The target is a bacterial protein containing a bifunctional deaminase-reductase C-terminal domain, and the sequence used may cover just one domain. The binder is a 66-residue minibinder with three helices.

Target sequence: MTDASTGKVVVNRAMSLDGFIAGPGHTMDWIFEHITSATFPEVMAATGAMLIGRGTYEVGKRMSDENTDYDGGAQFVLTHRPPDEPDPNVTFLTCDIEEAVATARRAAGAKNLEILGADVAAQCLRRGLVDEILVYVLPVLLGDGVRFAPPGLDRIDLEPFSNVQSGGVTMLRFHVRK

Starting binder: MTEEEREREEEFERGARRALERLKEEKARLRRMLARGEGDEEDIRMRLGDTPRSFLRAILREYPYD

Backbone model:
Amino acid sequence: MTDASTGKVVVNRAMSLDGFIAGPGHTMDWIFEHITSATFPEVMAATGAMLIGRGTYEVGKRMSDENTDYDGGAQFVLTHRPPDEPDPNVTFLTCDIEEAVATARRAAGAKNLEILGADVAAQCLRRGLVDEILVYVLPVLLGDGVRFAPPGLDRIDLEPFSNVQSGGVTMLRFHVRK
Amino acid sequence: MTEEEREREEEFERGARRALERLKEEKARLRRMLARGEGDEEDIRMRLGDTPRSFLRAILREYPYD
């Protein structure tokens, strides 16, 4: 009875109360002011793999050093332009989103696959690949910016199963109804 | 890479580095409190358990352009 992919596919990110993940002008300080209250160890412990985009990978590589090297499970980068140099900590994927999720889920095993990246998450949502949505609602109204829910997304019904507050941040968890 | 894409990465990285520096400063403050026997030792030790790695992971989770 060995099911290699029993964990959930989870979209996990912060947003403003009015549904934005980035403000006008690309500033992110409104998130970073609250980030220490949006870290939940049990979520990190439940994660066995991550699927991220190329920009996230590049920023992370520039910010990492030997004491901060990423070690949160298998890391998969979905990109049409993989780098020339290999990275022993990363698997680069050039396939479609469905195959990318399947591959990353196998690596996660019984643990969850986290989807990190707004475009990657949008693709997963549009294709019905997401099992859970985990949002950290920040006490901010932005009024404009990049939306959490991508334009043109068909209605998705959700079932809430958790709410927790810490330091002015409200963490909400939903099952995605299929 | 377009100029807009580069600007978005650079702005995100600047903000992220400021956040990481704030974490380092807070940890230094907590270590001084612990050394002086100030505050609630167990609470301080729990807060010191947040590593730069786990903090960086939370920061990178929020990149909004990919």

The site on the target includes a hydrophobic stretch (I31, F32, I35, F40), a helix bearing V59, R62 and M63, strand residues R13 and A14, and the region around D119. Structures and effects on binding are all a model's plausible estimates, not measurements. Each mutant is made from the reference, the best design so far, and its mutations carry forward only if it becomes the new reference.

## Mutant 1: R17E, Y65P

R17E with Y65P is predicted to give a worse binder. Binder R17 originally hydrogen-bonds to the backbone of target R62 and rests on M63, while binder Y65 only grazes the target. Neither replacement is placed reliably, so contacts cannot explain the loss.

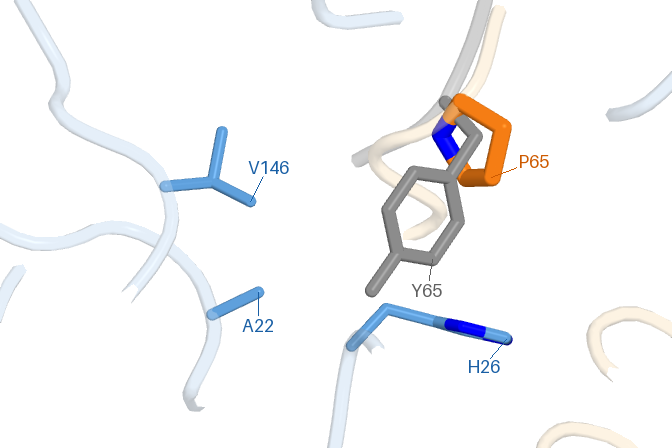
Y65P near target A22, H26 and V146, with the old side chain gray, the new one orange and target residues blue. The close-ups each come from a single predicted structure, whose polar contacts are dashed; a bond that most other predictions lack is treated as absent in the text.

## Mutant 2: E62F, Y63F

For the E62F, Y63F mutant, predicted affinity improves. Binder position 62 trades a salt bridge with target R13 for added packing against I35, F40 and Y136, suggesting that this pocket suits an aromatic ring. Binder F63 stays against target T56 and V59, and its backbone bonds to R13. The two effects are not separated, and both mutations enter the reference.

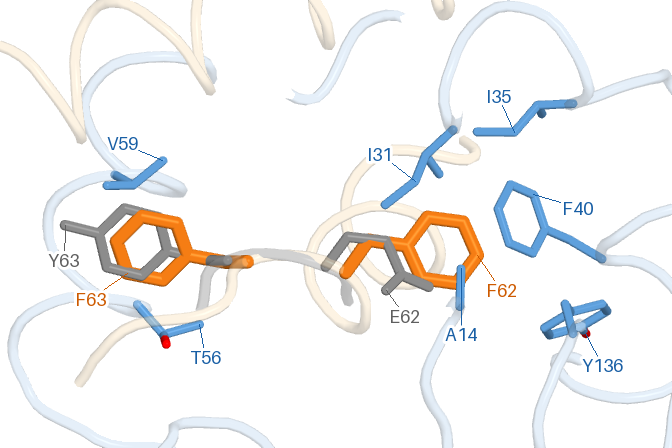
E62F and Y63F among target A14, I31, I35, F40, T56, V59 and Y136.

## Mutant 3: L23F, L56M

For this binder, L23F with L56M is expected to hinder binding. Binder L23 lies against target I35 and T36, whereas the bulkier F23 only brushes T36. Binder M56 keeps target M63 and adds T68, which may not offset binder E26 losing its hydrogen bonds to target S37.

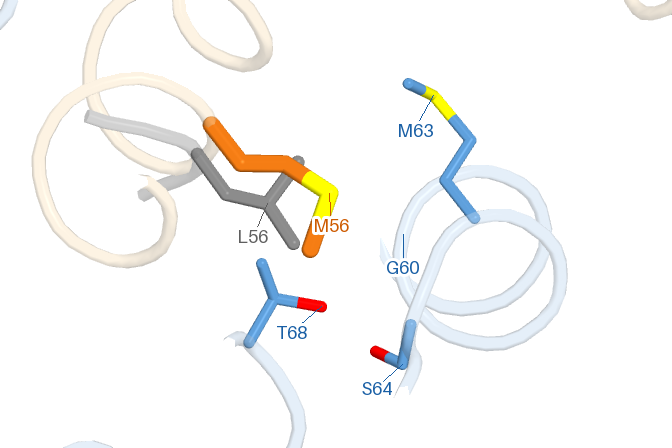
L56M beside target G60, M63, S64 and T68.

## Mutant 4: R8I, L23A

With R8I and L23A, modelled binding is far weaker than that of the reference. Binder I8 still meets target H26, but the short binder A23 no longer reaches target I35 or T36. Binder E26 again releases target S37, so the damage plausibly centres on this end of helix 1.

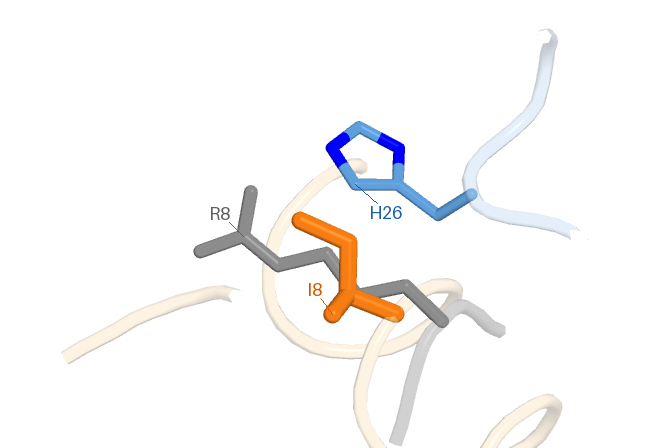
R8I beside target H26.

## Mutant 5: E26L

The E26L mutant is predicted to bind less tightly than the reference. Binder E26 hydrogen-bonds to both the backbone and side chain of target S37, which a leucine side chain cannot do. Binder R47 also loses target S37 and A38, suggesting that a small polar network comes apart.

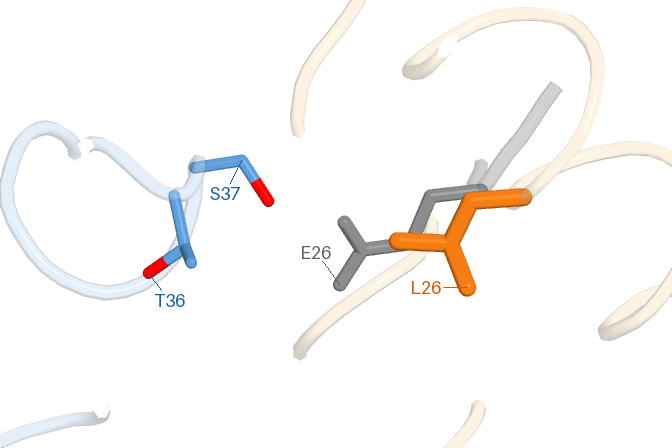
E26L near target T36 and S37.

## Mutant 6: E9A

E9A is computed to be roughly neutral, and the reference stands. Binder E9 gives up packing against target V59 and a salt bridge with R62. Neighbouring binder E10 then pairs with that arginine, which may compensate.

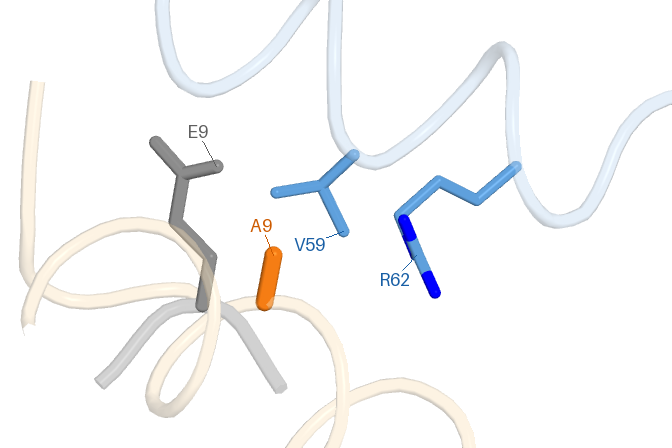
E9A near target V59 and R62.

## Mutant 7: R17Q, A58S

For the R17Q, A58S mutant, predicted affinity declines. Binder Q17 loses the bond to the backbone of target R62 and only skims M63. The more polar binder S58 keeps target F40 but loses M44. Either loss could be responsible.

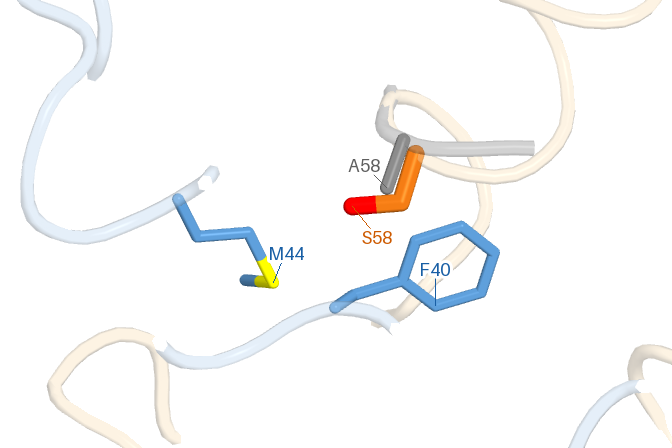
A58S beside target F40 and M44.

## Mutant 8: E13A, Y65R

Together, E13A and Y65R greatly hinder modelled binding. Binder A13 still touches target R62 but has no charge for a salt bridge, and it loses V59 and M63. Binder R65 stays against target H26 without the tyrosine's V146 contact or the hydrogen bonds to H26 and A118. Two separate patches appear to weaken at once.

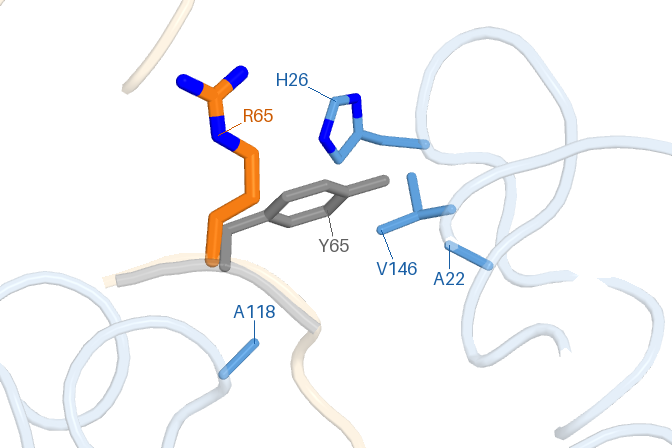
Y65R near target A22, H26, A118 and V146.

## Mutant 9: D50L

With D50L, predicted binding is stronger than that of the reference. Binder D50, in a loop, makes no lasting contact, whereas leucine settles against target S37 and M44. Covering the nonpolar methionine probably supplies the gain. D50L joins the reference.

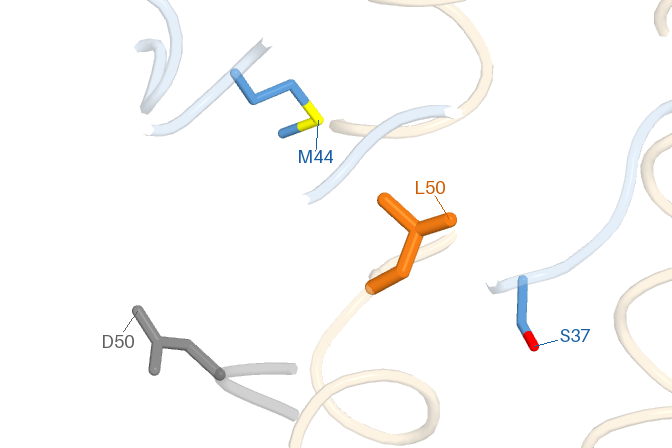
D50L beside target S37 and M44, with the old binder laid onto the new pose.

## Mutant 10: I59L, F63Y

The I59L, F63Y mutant is expected to bind more tightly than the reference. Binder L59 meets target F32, I35 and F40, as isoleucine does, perhaps with a better fit. The restored binder Y63 adds target G55 to its contacts. Neither mutation can take sole credit, and both carry forward.

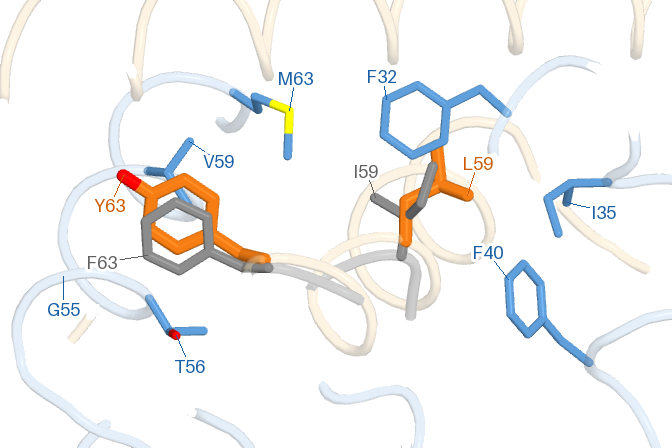
I59L and F63Y among target F32, I35, F40, G55, T56, V59 and M63.

## Mutant 11: E11R, A16V

E11R with A16V is predicted to give a much worse binder. Binder R11 removes a like-charge pairing with target D29 and bonds to the G25 backbone, but abandons H26 and T27. Binder V16 touches target M63 as well as F32. The extra bulk may shift helix 1, though the contacts do not clearly explain so large a drop.

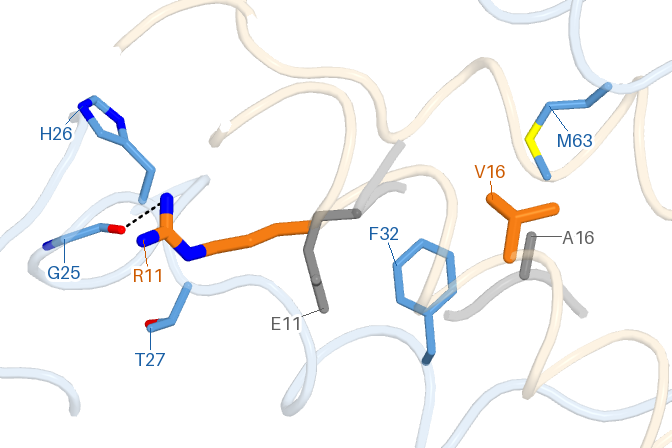
E11R and A16V near target G25, H26, T27, F32 and M63.

## Mutant 12: E11T, D66T

For the E11T, D66T mutant, computed affinity falls. Binder T11 preserves the packing against target H26 and T27. The likelier cause is at the binder's terminus, where D66 hydrogen-bonds to the backbone of target D119 and V120 and threonine makes only glancing contacts.

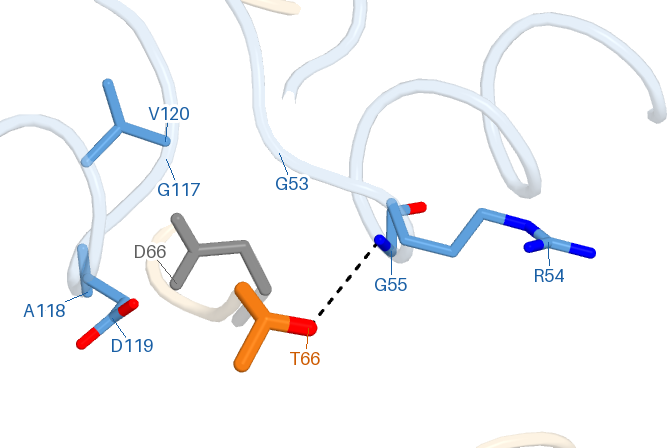
D66T near target G53 to G55 and G117 to V120.

## Mutant 13: Y65R, D66E

For this binder, Y65R with D66E is predicted to hinder binding severely. Binder position 65 is loosely engaged before and after. Binder E66 keeps its charge but bonds to the backbone of target G53 instead of D119 and V120. Side-chain length may therefore matter here, although the arginine could share the blame.

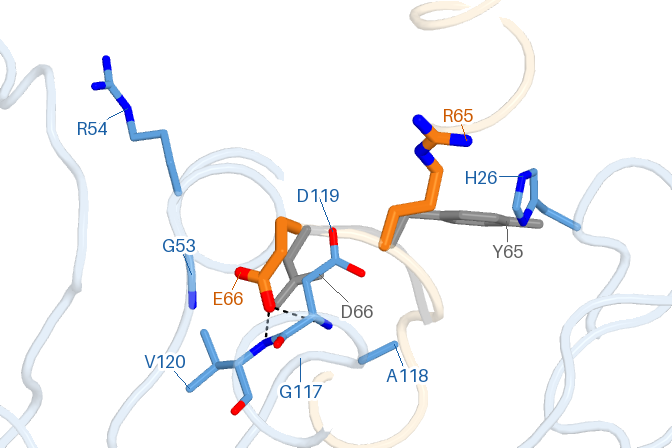
Y65R and D66E near target H26, G53, R54 and G117 to V120.

## Mutant 14: L59R

With L59R, expected binding is far weaker than that of the reference. Binder R59 still lies against target F32 and F40 and bonds to the I35 backbone. One hydrogen bond probably cannot repay the cost of placing a charge among hydrophobic side chains.

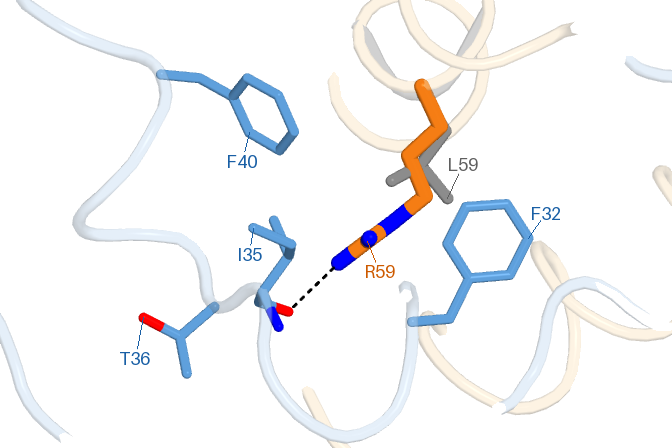
L59R among target F32, I35, T36 and F40.

## Mutant 15: R57P, Y65L

The R57P, Y65L mutant is modelled to bind much less tightly than the reference. Both original residues touch the target only lightly. Afterwards, binder P57 meets target Y70 and binder L65 meets target H26, so these contacts explain little. Proline lacks a backbone NH and may disrupt binder helix 3.

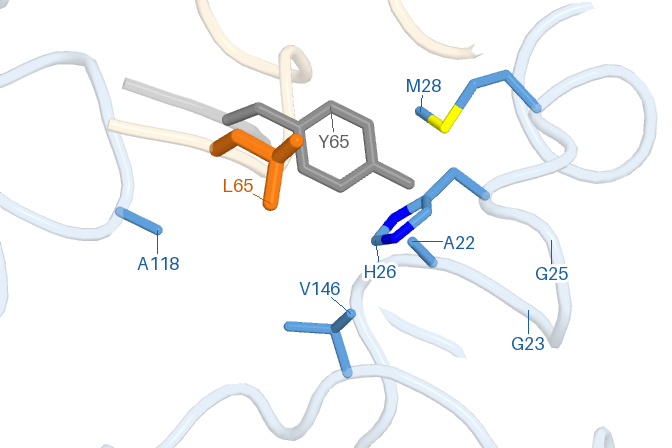
Y65L near target A22, G23, G25, H26, M28, A118 and V146.

## Mutant 16: F55L, F62I

F55L with F62I is computed to give a far worse binder. Binder L55 retains target F40 but loses I35. Binder I62 keeps target A14 and gains F32, yet loses I31, I35, F40 and Y136. The smaller side chains seem to underfill the space the rings occupy.

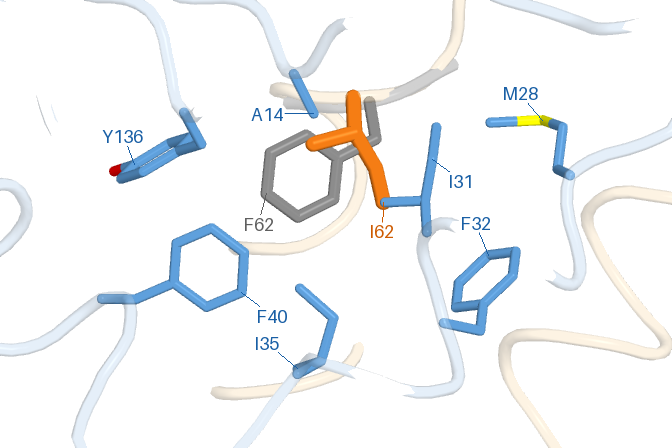
F62I among target A14, M28, I31, F32, I35, F40 and Y136.

## Mutant 17: R22P, L59I

For the R22P, L59I mutant, predicted affinity declines. Proline removes the hydrogen bond from binder R22 to the backbone of target F32 and may strain helix 1. Binder I59 keeps target F32 and F40 but misses I35. Both mutations could contribute.

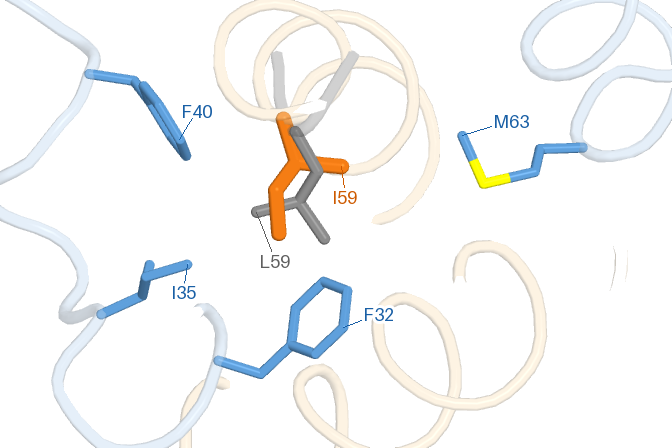
L59I among target F32, I35, F40 and M63.

## Mutant 18: E7R, E13D

For this binder, E7R with E13D is expected to be about neutral for binding, and the reference stands. Binder R7 turns a faint contact with target H26 into packing. The shorter binder D13 stays against target R62 and M63 but loses the salt bridge. The effects may cancel, or both may be small.

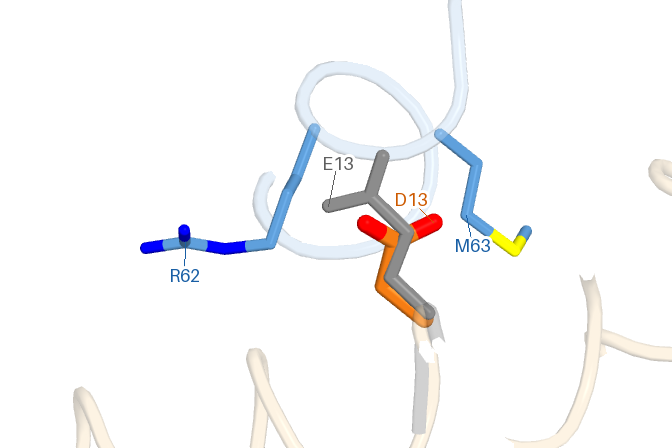
E13D beside target R62 and M63.

## Overall design

The best design is mutant 10, which differs from the start by D50L, I59L and E62F and is predicted to bind far better, with a confidently modelled interface.

Final binder: MTEEEREREEEFERGARRALERLKEEKARLRRMLARGEGDEEDIRMRLGLTPRSFLRALLRFYPYD

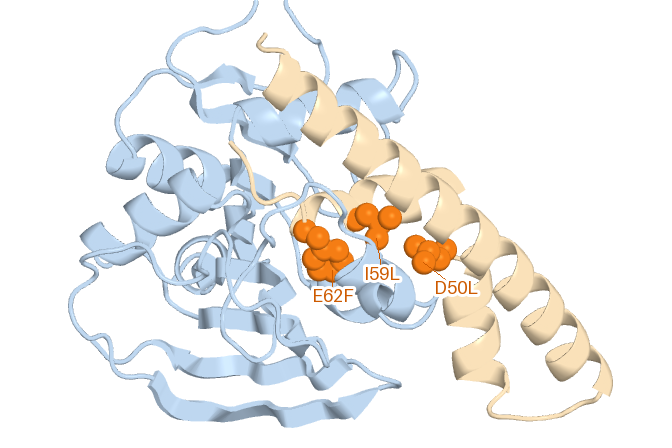
The whole final complex, with the target pale blue, the binder pale orange and side chains that differ from the start as orange spheres.

## What the target wants

The predictions favor a hydrophobic face on binder helix 3, with F55, L59 and F62 covering target I31, F32, I35 and F40, extended by binder L50 against target M44. Aromatic rings appear to suit positions 55 and 62, and leucine position 59. In the binder's tail, they favor tyrosine at 63 against target G55, T56 and V59, and aspartate at 66 to bond with the backbone of target D119 and V120. Every mutant replacing binder Y65 fares worse, though each carries a second mutation.

Along binder helix 1, F12 and the small A16 cover target F32, while L23 and a hydrogen-bonding E26 hold the edge at target S37. An acidic partner for target R62 seems useful, but its position can vary. The predictions argue against a charge at binder position 59 and, less directly, against prolines within the helices, smaller side chains at 55 and 62, and resizing positions 23 or 66.